# Minibinder mutations against a DUF4365 domain

The target is a DUF4365 domain-containing protein from Euryarchaeota.

Target sequence: MSLTREHRQEDLSSAYISSVAAKAGYNCGRPSGHDYGIDLEIGDVEQIGKRRVDVGRRLHIQAKASHNFINSNDDNCIHYDLKIGTYNTLILEDRANPAILILYCMPSDEDDWLSVYEECTTLRHCGYWMSLRGMPASTNRVTQGIKIPKEQMFTDSSLKSIMDRIKGGELP

Starting binder: RTPQDVLDEVKAKFAKKYKIKDAIPLSFYGYDKIELLILEKDGKTYAASVFIKKKGDKFRVLIPFYEELKN

This is the structural model for those sequences.
């Protein structure tokens, strides 16, 4: 029995996020035992003398993969309907670790998901990140619409910026 | 009682079993005081990160990892 389409999309989002983290120089993996809607965690490493040490800082990632989103030019945002349980988890302010949403936007045709050539490997398309912390609780029953600014593309550069801000005591 | 007082108490507990070789202040959103402790016992080196958040008159204290350093 092979993985479902939905599981394959999820695994591709994890691969994208892990690739960005690797390029930026961060550890990326699944959280152990404390998964309250969190799919991945990104951990930083400090240079301490001659050693590189995992210092216990974690950024939690709720990863979503979807081909059902609206790429809007009117407001320069990705519009996405986030399941209400995920939304209500991500708005919480008193977390032990900061958490962000990453929406990995994919084509619907799975032939376009991954292309491998000698010269390059491509994943289509990219992820966008958003912090929902502190947003109003939702009374919706199924989904809550969100608008993710397109400038919040999840890249090695933006991940470094997110991590630097959090290390400086700022909210992402 | 301050986040530094709580950190000093935690370090005193570690010092009962380990030699504290270094104590490196760190920062991270959501915490008032963080310190990475480099610990030594029986020729081995360990790292422990102590995260402290003041919550009113109480404190949240987490040590999210503790591991032997290999080098």
């Amino acid at each position: 029995m092979s993985l479902t389409r939905e599981h394959r999309q999820e695994d591709l989002s994890s691969a994208y996020i892990s690739s960005v983290a690797a390029k930026a120089g961060y550890n990326c993996g699944r959280p152990s035992g404390h998964d309250y809607g969190i799919d991945l965690e990104i951990g930083d490493v400090e240079q301490i003398g001659k050693r590189r040490v995992d210092v216990g800082r974690r950024l939690h990632i709720q990863a979503k993969a979807s081909h059902n989103f609206i790429n809007s030019n009117d407001d320069n945002c990705i519009h996405y309907d986030l399941k209400i349980g995920t939304y209500n988890t991500l708005i919480l302010e008193d977390r032990a670790n900061p958490a962000i949403l990453i929406l990995y936007c994919m084509p619907s045709d799975e032939d376009d998901w991954l292309s491998v050539y000698e010269e390059c490997t491509t994943l289509r398309h990219c992820g966008y990140w958003m912090s929902l912390r502190g947003m109003p609780a939702s009374t919706n029953r199924v989904t809550q619409g969100i608008k993710i600014p397109k400038e919040q593309m999840f890249t090695d550069s933006s991940l470094k910026s997110i991590m630097d801000r959090i290390k400086g005591g700022e909210l992402p | 009682r301050t986040p530094q007082d709580v950190l000093d108490e935690v370090k005193a507990k570690f010092a009962k079993k380990y030699k504290i070789k270094d104590a490196i202040p760190l920062s991270f959103y959501g915490y008032d005081k963080i310190e990475l402790l480099i610990l030594e016992k029986d020729g081995k080196t360990y790292a422990a990160s102590v995260f402290i958040k003041k919550k009113g008159d109480k404190f949240r204290v987490l040590i999210p990892f503790y591991e032997e350093l290999k080098n």

All the structures and binding outcomes here come from computation, and none has been measured.

## S49->A

Binder S49 sits in the third strand. We cannot say what it touches, because the starting design has no reliable placement on the target. With S49->A, the binder is expected to bind less tightly. The mutant cannot be placed either, so there are no contacts to explain the loss. The starting design remains the baseline.

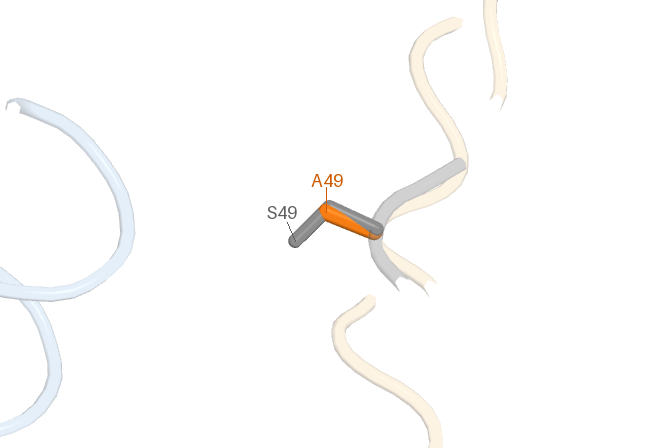
S49->A with the old binder laid onto the new pose and no target residue close enough to draw; close-ups show old side chains in gray, new ones in orange and target residues in blue. Here and below, any dashes link polar atoms that lie close in one sampled model; only those that persist from model to model count as bonds in the text.

## F28->Y and I34->G

Binder F28 lies in a loop and I34 in the second strand, both without assignable contacts. The mutant carrying F28->Y and I34->G is predicted to be the stronger binder, and becomes the baseline.

We now have a credible complex. Y28 rests against target R57, P98 and I166, and hydrogen-bonds to N97 and the backbone of R58. G34 makes no lasting contact. Tyrosine seems well suited here, offering a ring to the nonpolar surfaces and a hydroxyl to the polar groups. Still, removing the isoleucine could matter indirectly, so I cannot credit either mutation alone.

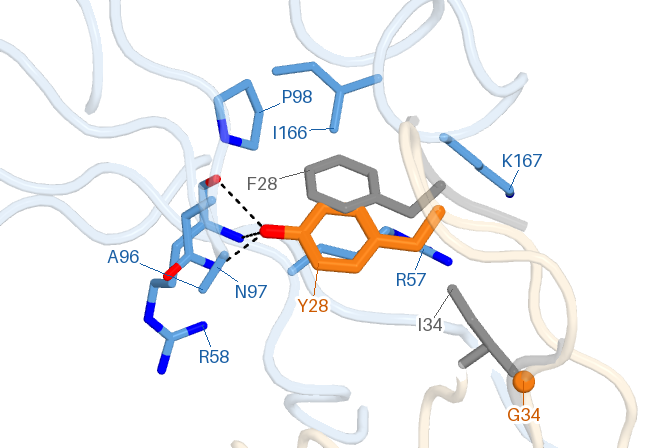
F28->Y and I34->G, with target R57, R58, N97, P98 and I166.

## E68->L

Consider E68->L, near the binder's C terminus, where the glutamate has no persistent partner. The mutation is predicted to improve binding, and we carry it forward.

L68 lies against target R51 and V53, probably because leucine can cover both the valine and the aliphatic stem of the arginine. Binder Y66 also gains packing on target D54, while binder L36 and S49 lose theirs on target V55, and binder F65 on target D54.

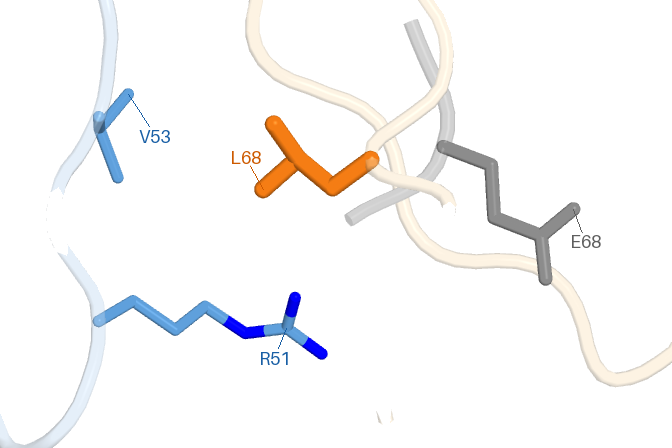
E68->L, with target R51 and V53.

## S49->Q and L62->I

In the baseline, binder S49 hydrogen-bonds to the backbone of target V55, and L62, in the fourth strand, just grazes target A96 and N97. With S49->Q and L62->I, the binder is expected to bind far less tightly.

The mutant has no dependable pose. Glutamine may be too long for the serine's place, or isoleucine's branch may sit badly in the strand; this pair cannot separate the two. We keep neither.

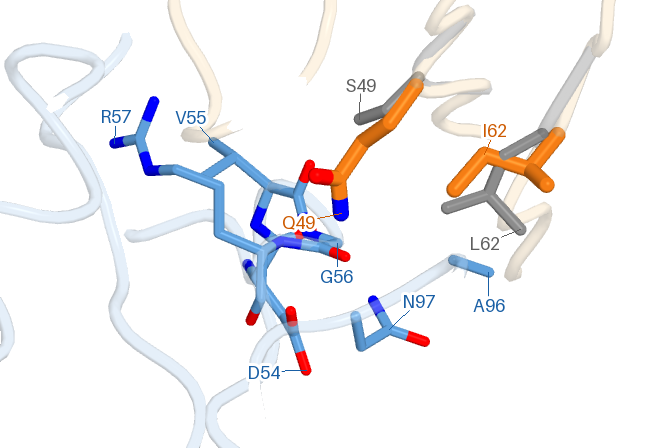
S49->Q and L62->I laid onto the earlier pose, with target V55, G56, A96 and N97.

## K55->R

Binder K55, in the third strand, forms a salt bridge with target D94. The K55->R mutant is predicted to be neither stronger nor weaker than the baseline. Arginine makes the same bridge, which suggests that either positive side chain serves. The lysine stays.

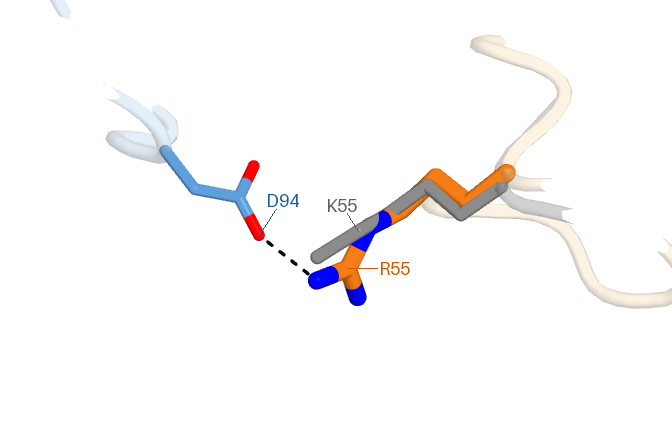
K55->R, with target D94.

## Y66->F

Take Y66->F in the binder's fifth strand, where tyrosine leans on target D54 and hydrogen-bonds to its backbone. Predicted binding is essentially unchanged.

F66 lacks the hydrogen bond but touches target D54 and G56, and binder L36 regains contact with target V55. Either the bond is worth little or the extra packing makes up for it. The baseline stands.

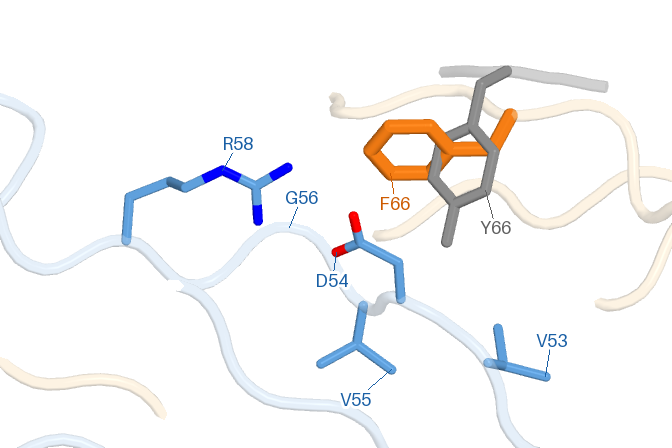
Y66->F, with target D54, V55 and G56.

## S49->Q

This mutant changes only binder S49, the partner of the target V55 backbone. With S49->Q, the binder is expected to bind far less tightly, and we keep the serine.

Again no trustworthy pose emerges, so glutamine alone is enough to account for the earlier double mutant's result. Alanine also fared worse, though in the starting design. Together they suggest a need for a side chain both short and able to hydrogen-bond.

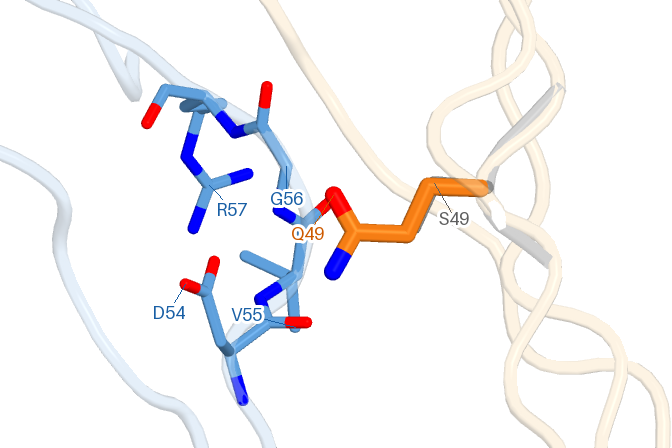
S49->Q laid onto the earlier pose, with target D54, V55, G56 and R57.

## L26->Y and L62->I

Binder L26, in the loop that carries Y28, contacts target V55, while L62 only brushes target A96 and N97. The mutant with L26->Y and L62->I is predicted to be a far weaker binder than the baseline, and is set aside.

It has no well-defined position on the target. A tyrosine might crowd the space beside target V55, but L62->I has not been tested alone and could also be responsible.

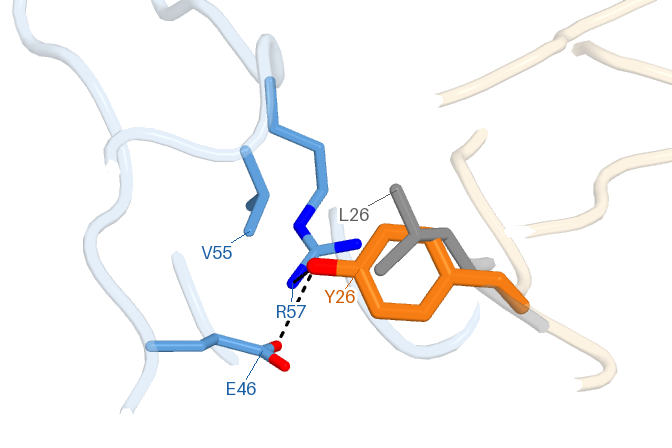
L26->Y, with target E46, V55 and R57.

## Y29->T

Binder Y29 spreads over target P98, I166, G169, E170 and L171. It also hydrogen-bonds to target R133 and pairs backbone to backbone with I166. Replacing it with threonine is predicted to improve binding, and Y29->T joins the baseline.

T29 gives up target P98 and R133 but retains the backbone pairing and touches I166, G169 and L171. It adds hydrogen bonds to the main chain of target R165, I166, G168 and G169, where a helix ends and turns into a loop. Such turns expose backbone groups, and a short hydroxyl side chain can probably nestle among them as a long tyrosine cannot. Binder L62 also settles against target A96.

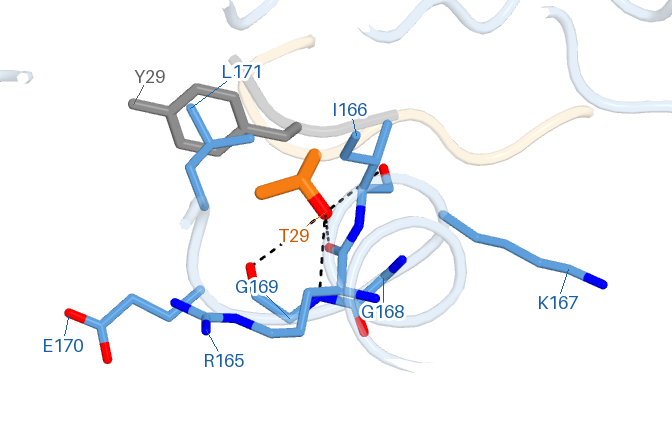
Y29->T, with target R165, I166, G168, G169 and L171.

## Y28->L and R60->E

Binder Y28 holds its site among target R57, R58, N97, P98 and I166. Binder R60, in the fourth strand, lies along target D94, R95 and A96, with a salt bridge to D94 and a hydrogen bond to the R95 backbone. With Y28->L and R60->E, the binder is expected to bind far less tightly.

No convincing pose remains. Leucine lacks the ring and hydroxyl, and glutamate would face target D94 with a like charge. Either could be costly, and we keep neither.

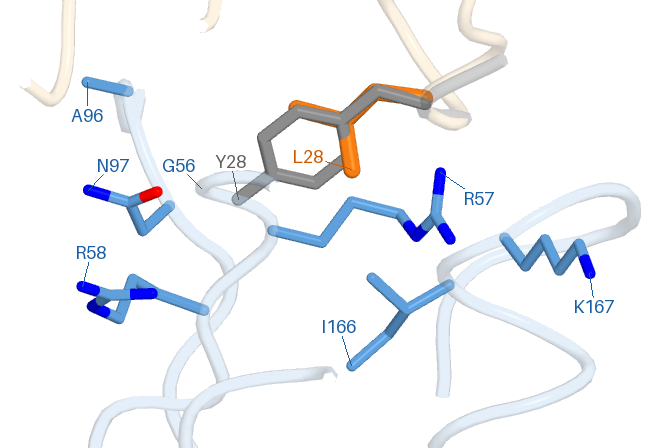
Y28->L laid onto the earlier pose, with target R57, R58, N97 and I166.

## L26->V

Here the only change is at binder L26, which covers target V55. The L26->V mutant is predicted to be the weaker binder, so leucine stays. V26 loses target V55 and makes only a glancing contact with R57. It is just as nonpolar in character, but apparently too short to reach.

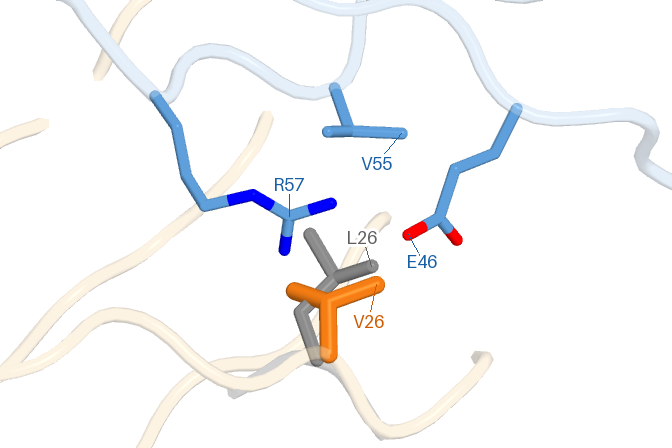
L26->V, with target E46, V55 and R57.

## Y66->H

Consider Y66->H, which replaces the binder tyrosine that touches target D54 and bonds to its backbone. It is predicted to improve binding, and gives us a new baseline.

H66 keeps the packing on target D54 without the hydrogen bond, so the contacts do not explain the gain. Since phenylalanine was neutral, a smaller, more polar ring may simply suit the neighboring aspartate, though no salt bridge appears.

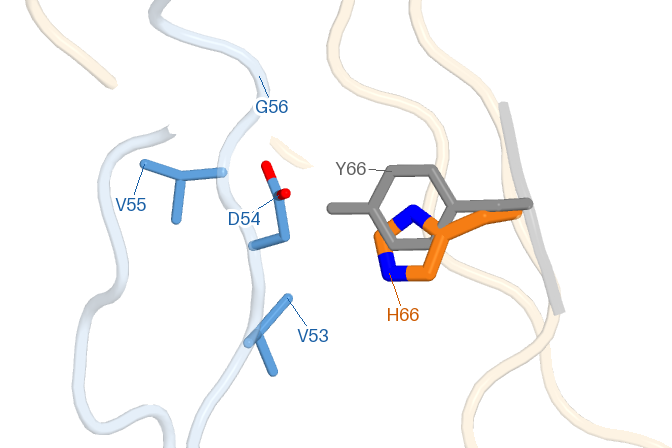
Y66->H, with target V53, D54, V55 and G56.

## L68->N

Binder L68 covers target R51 and V53. With L68->N, the binder is expected to bind less tightly, and we retain leucine.

N68 finds no stable partner. Binder L69 takes over contact with target R51 and V53, evidently without making up the loss, and binder R60 loses some contacts with target D94 and R95. Asparagine and glutamate both trail leucine, suggesting that this patch prefers a nonpolar side chain.

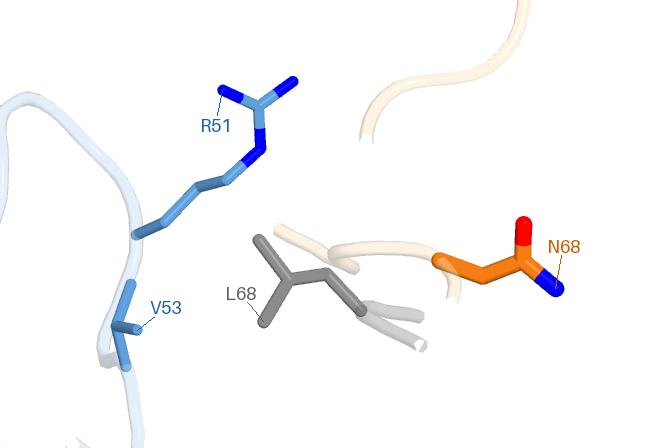
L68->N, with target R51 and V53.

## T29->D

Binder T29 hydrogen-bonds to the backbone of target R165, I166, G168 and G169, and now packs against E170 as well as I166, G169 and L171. The T29->D mutant is predicted to be the weaker binder and is dropped.

D29 preserves the backbone pairing with target I166 and most of the packing, but trades the other hydrogen bonds for one to the L171 backbone. Binder Y28 gains a main-chain bond with target K167. A charged aspartate cannot donate to the carbonyls exposed at a helix end, which probably makes it a poor substitute for threonine.

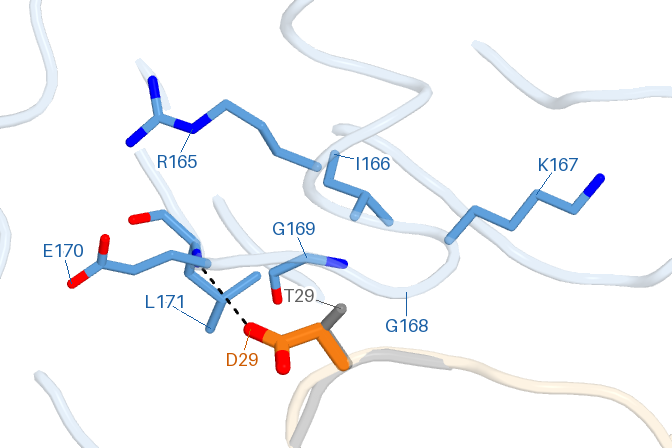
T29->D, with target R165, I166, G168, G169 and L171.

## S27->L

Binder S27 bonds through its backbone to target R57 and also hydrogen-bonds to the main chain of target K167. S27->L is predicted to worsen binding greatly, so the serine stays. The mutant cannot be positioned with confidence. Leucine has no hydroxyl, and its bulk may keep the loop from fitting between these two parts of the target.

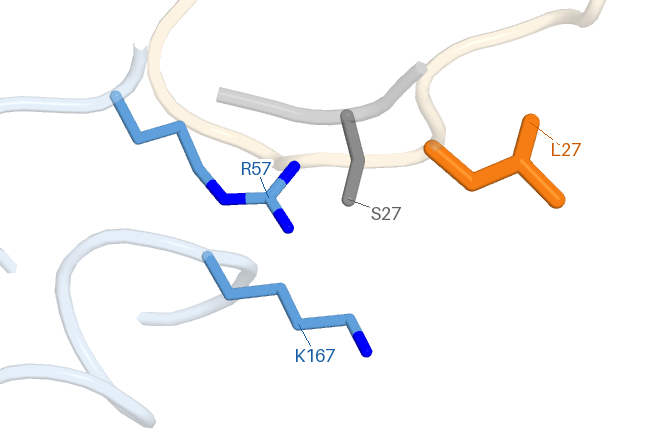
S27->L laid onto the earlier pose, with target R57 and K167.

## Y28->W

Binder Y28 combines packing on target R57, P98 and I166 with hydrogen bonds to N97 and the R58 backbone. With Y28->W, the binder is expected to bind less tightly, and the baseline is unchanged.

W28 keeps the packing, extends it to target N97 and makes a main-chain bond with K167, but both of the tyrosine's hydrogen bonds disappear. Binder T29 also loses target E170, and binder R60 loses some contacts with target D94. I infer that a larger ring cannot replace a well-placed hydroxyl.

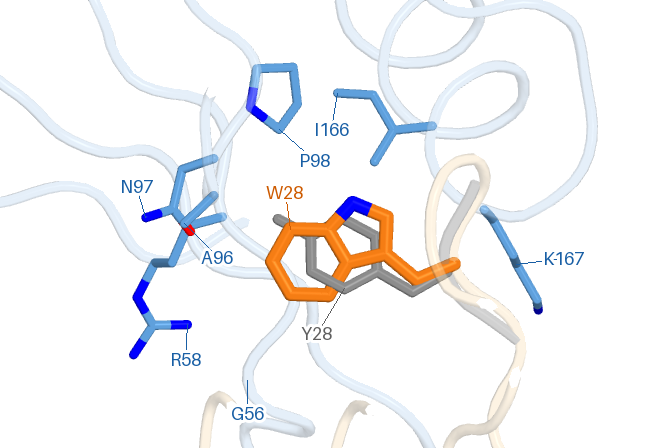
Y28->W, with target R58, N97, P98, I166 and K167.

## T29->D and L69->K

Binder T29 engages the end of the target helix around I166, while binder L69 only skims target R51. The mutant with T29->D and L69->K is predicted to be a far weaker binder than the baseline, and is not kept.

D29 retains only its packing and backbone pairing with target I166, and K69 remains marginal beside target R51. Binder F51 loses target G56, and binder R60 again loses some contacts with target D94. The drop exceeds that of T29->D alone, so lysine seems to add a cost in this background, perhaps through repulsion from the arginine.

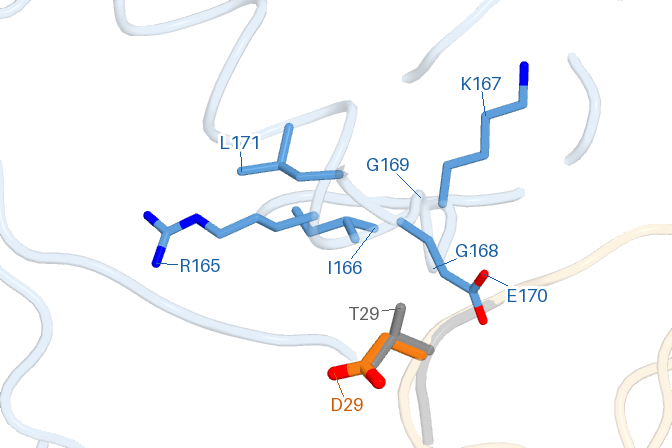
T29->D, with target R165, I166, G168, G169 and L171.

## The resulting design

The best design carries F28->Y, Y29->T, I34->G, Y66->H and E68->L. It is predicted to bind far better than the start, with a confidently modelled interface.

Final binder: RTPQDVLDEVKAKFAKKYKIKDAIPLSYTGYDKGELLILEKDGKTYAASVFIKKKGDKFRVLIPFHELLKN

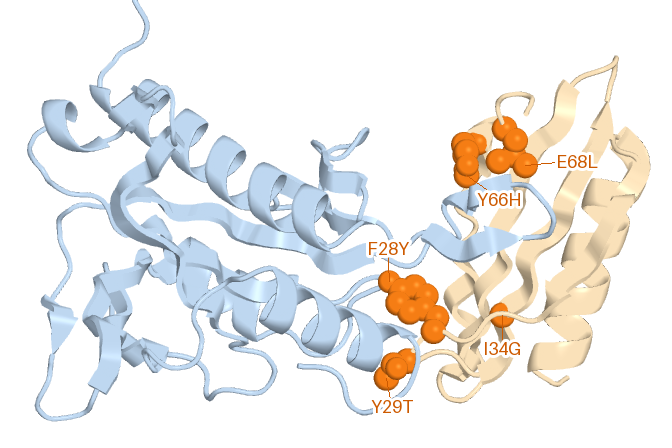
The whole final complex, with the target in pale blue, the binder in pale orange and the side chains that differ from the start as orange spheres.

## What this target wants

The predictions favor a closely fitted binder loop at positions 26 to 29. They prefer a leucine that reaches target V55, a small serine between target R57 and K167, a tyrosine that both packs and hydrogen-bonds around target N97 and P98, and a threonine at the helix end near target I166.

Along the target stretch from I48 to G56, they favor a short hydroxyl at binder 49, histidine at binder 66 beside target D54, and leucine at binder 68 over target R51 and V53. Binder I24, L36, F51 and P64 add packing here, though none was varied. Target D94 pairs with positive side chains at binder 55 and 60, with lysine and arginine equivalent at 55. Binder Y31 and L62 engage the nearby target A96.

In the binder, the predictions argue against valine at 26, leucine at 27, tryptophan at 28, aspartate at 29, alanine or glutamine at 49, and asparagine or glutamate at 68. L26->Y, Y28->L, R60->E, L62->I and L69->K also warrant caution, but appear only in double mutants. Overall, the modelled interface favors short hydroxyl side chains against exposed target backbone, and nonpolar ones long enough to reach the target's valines.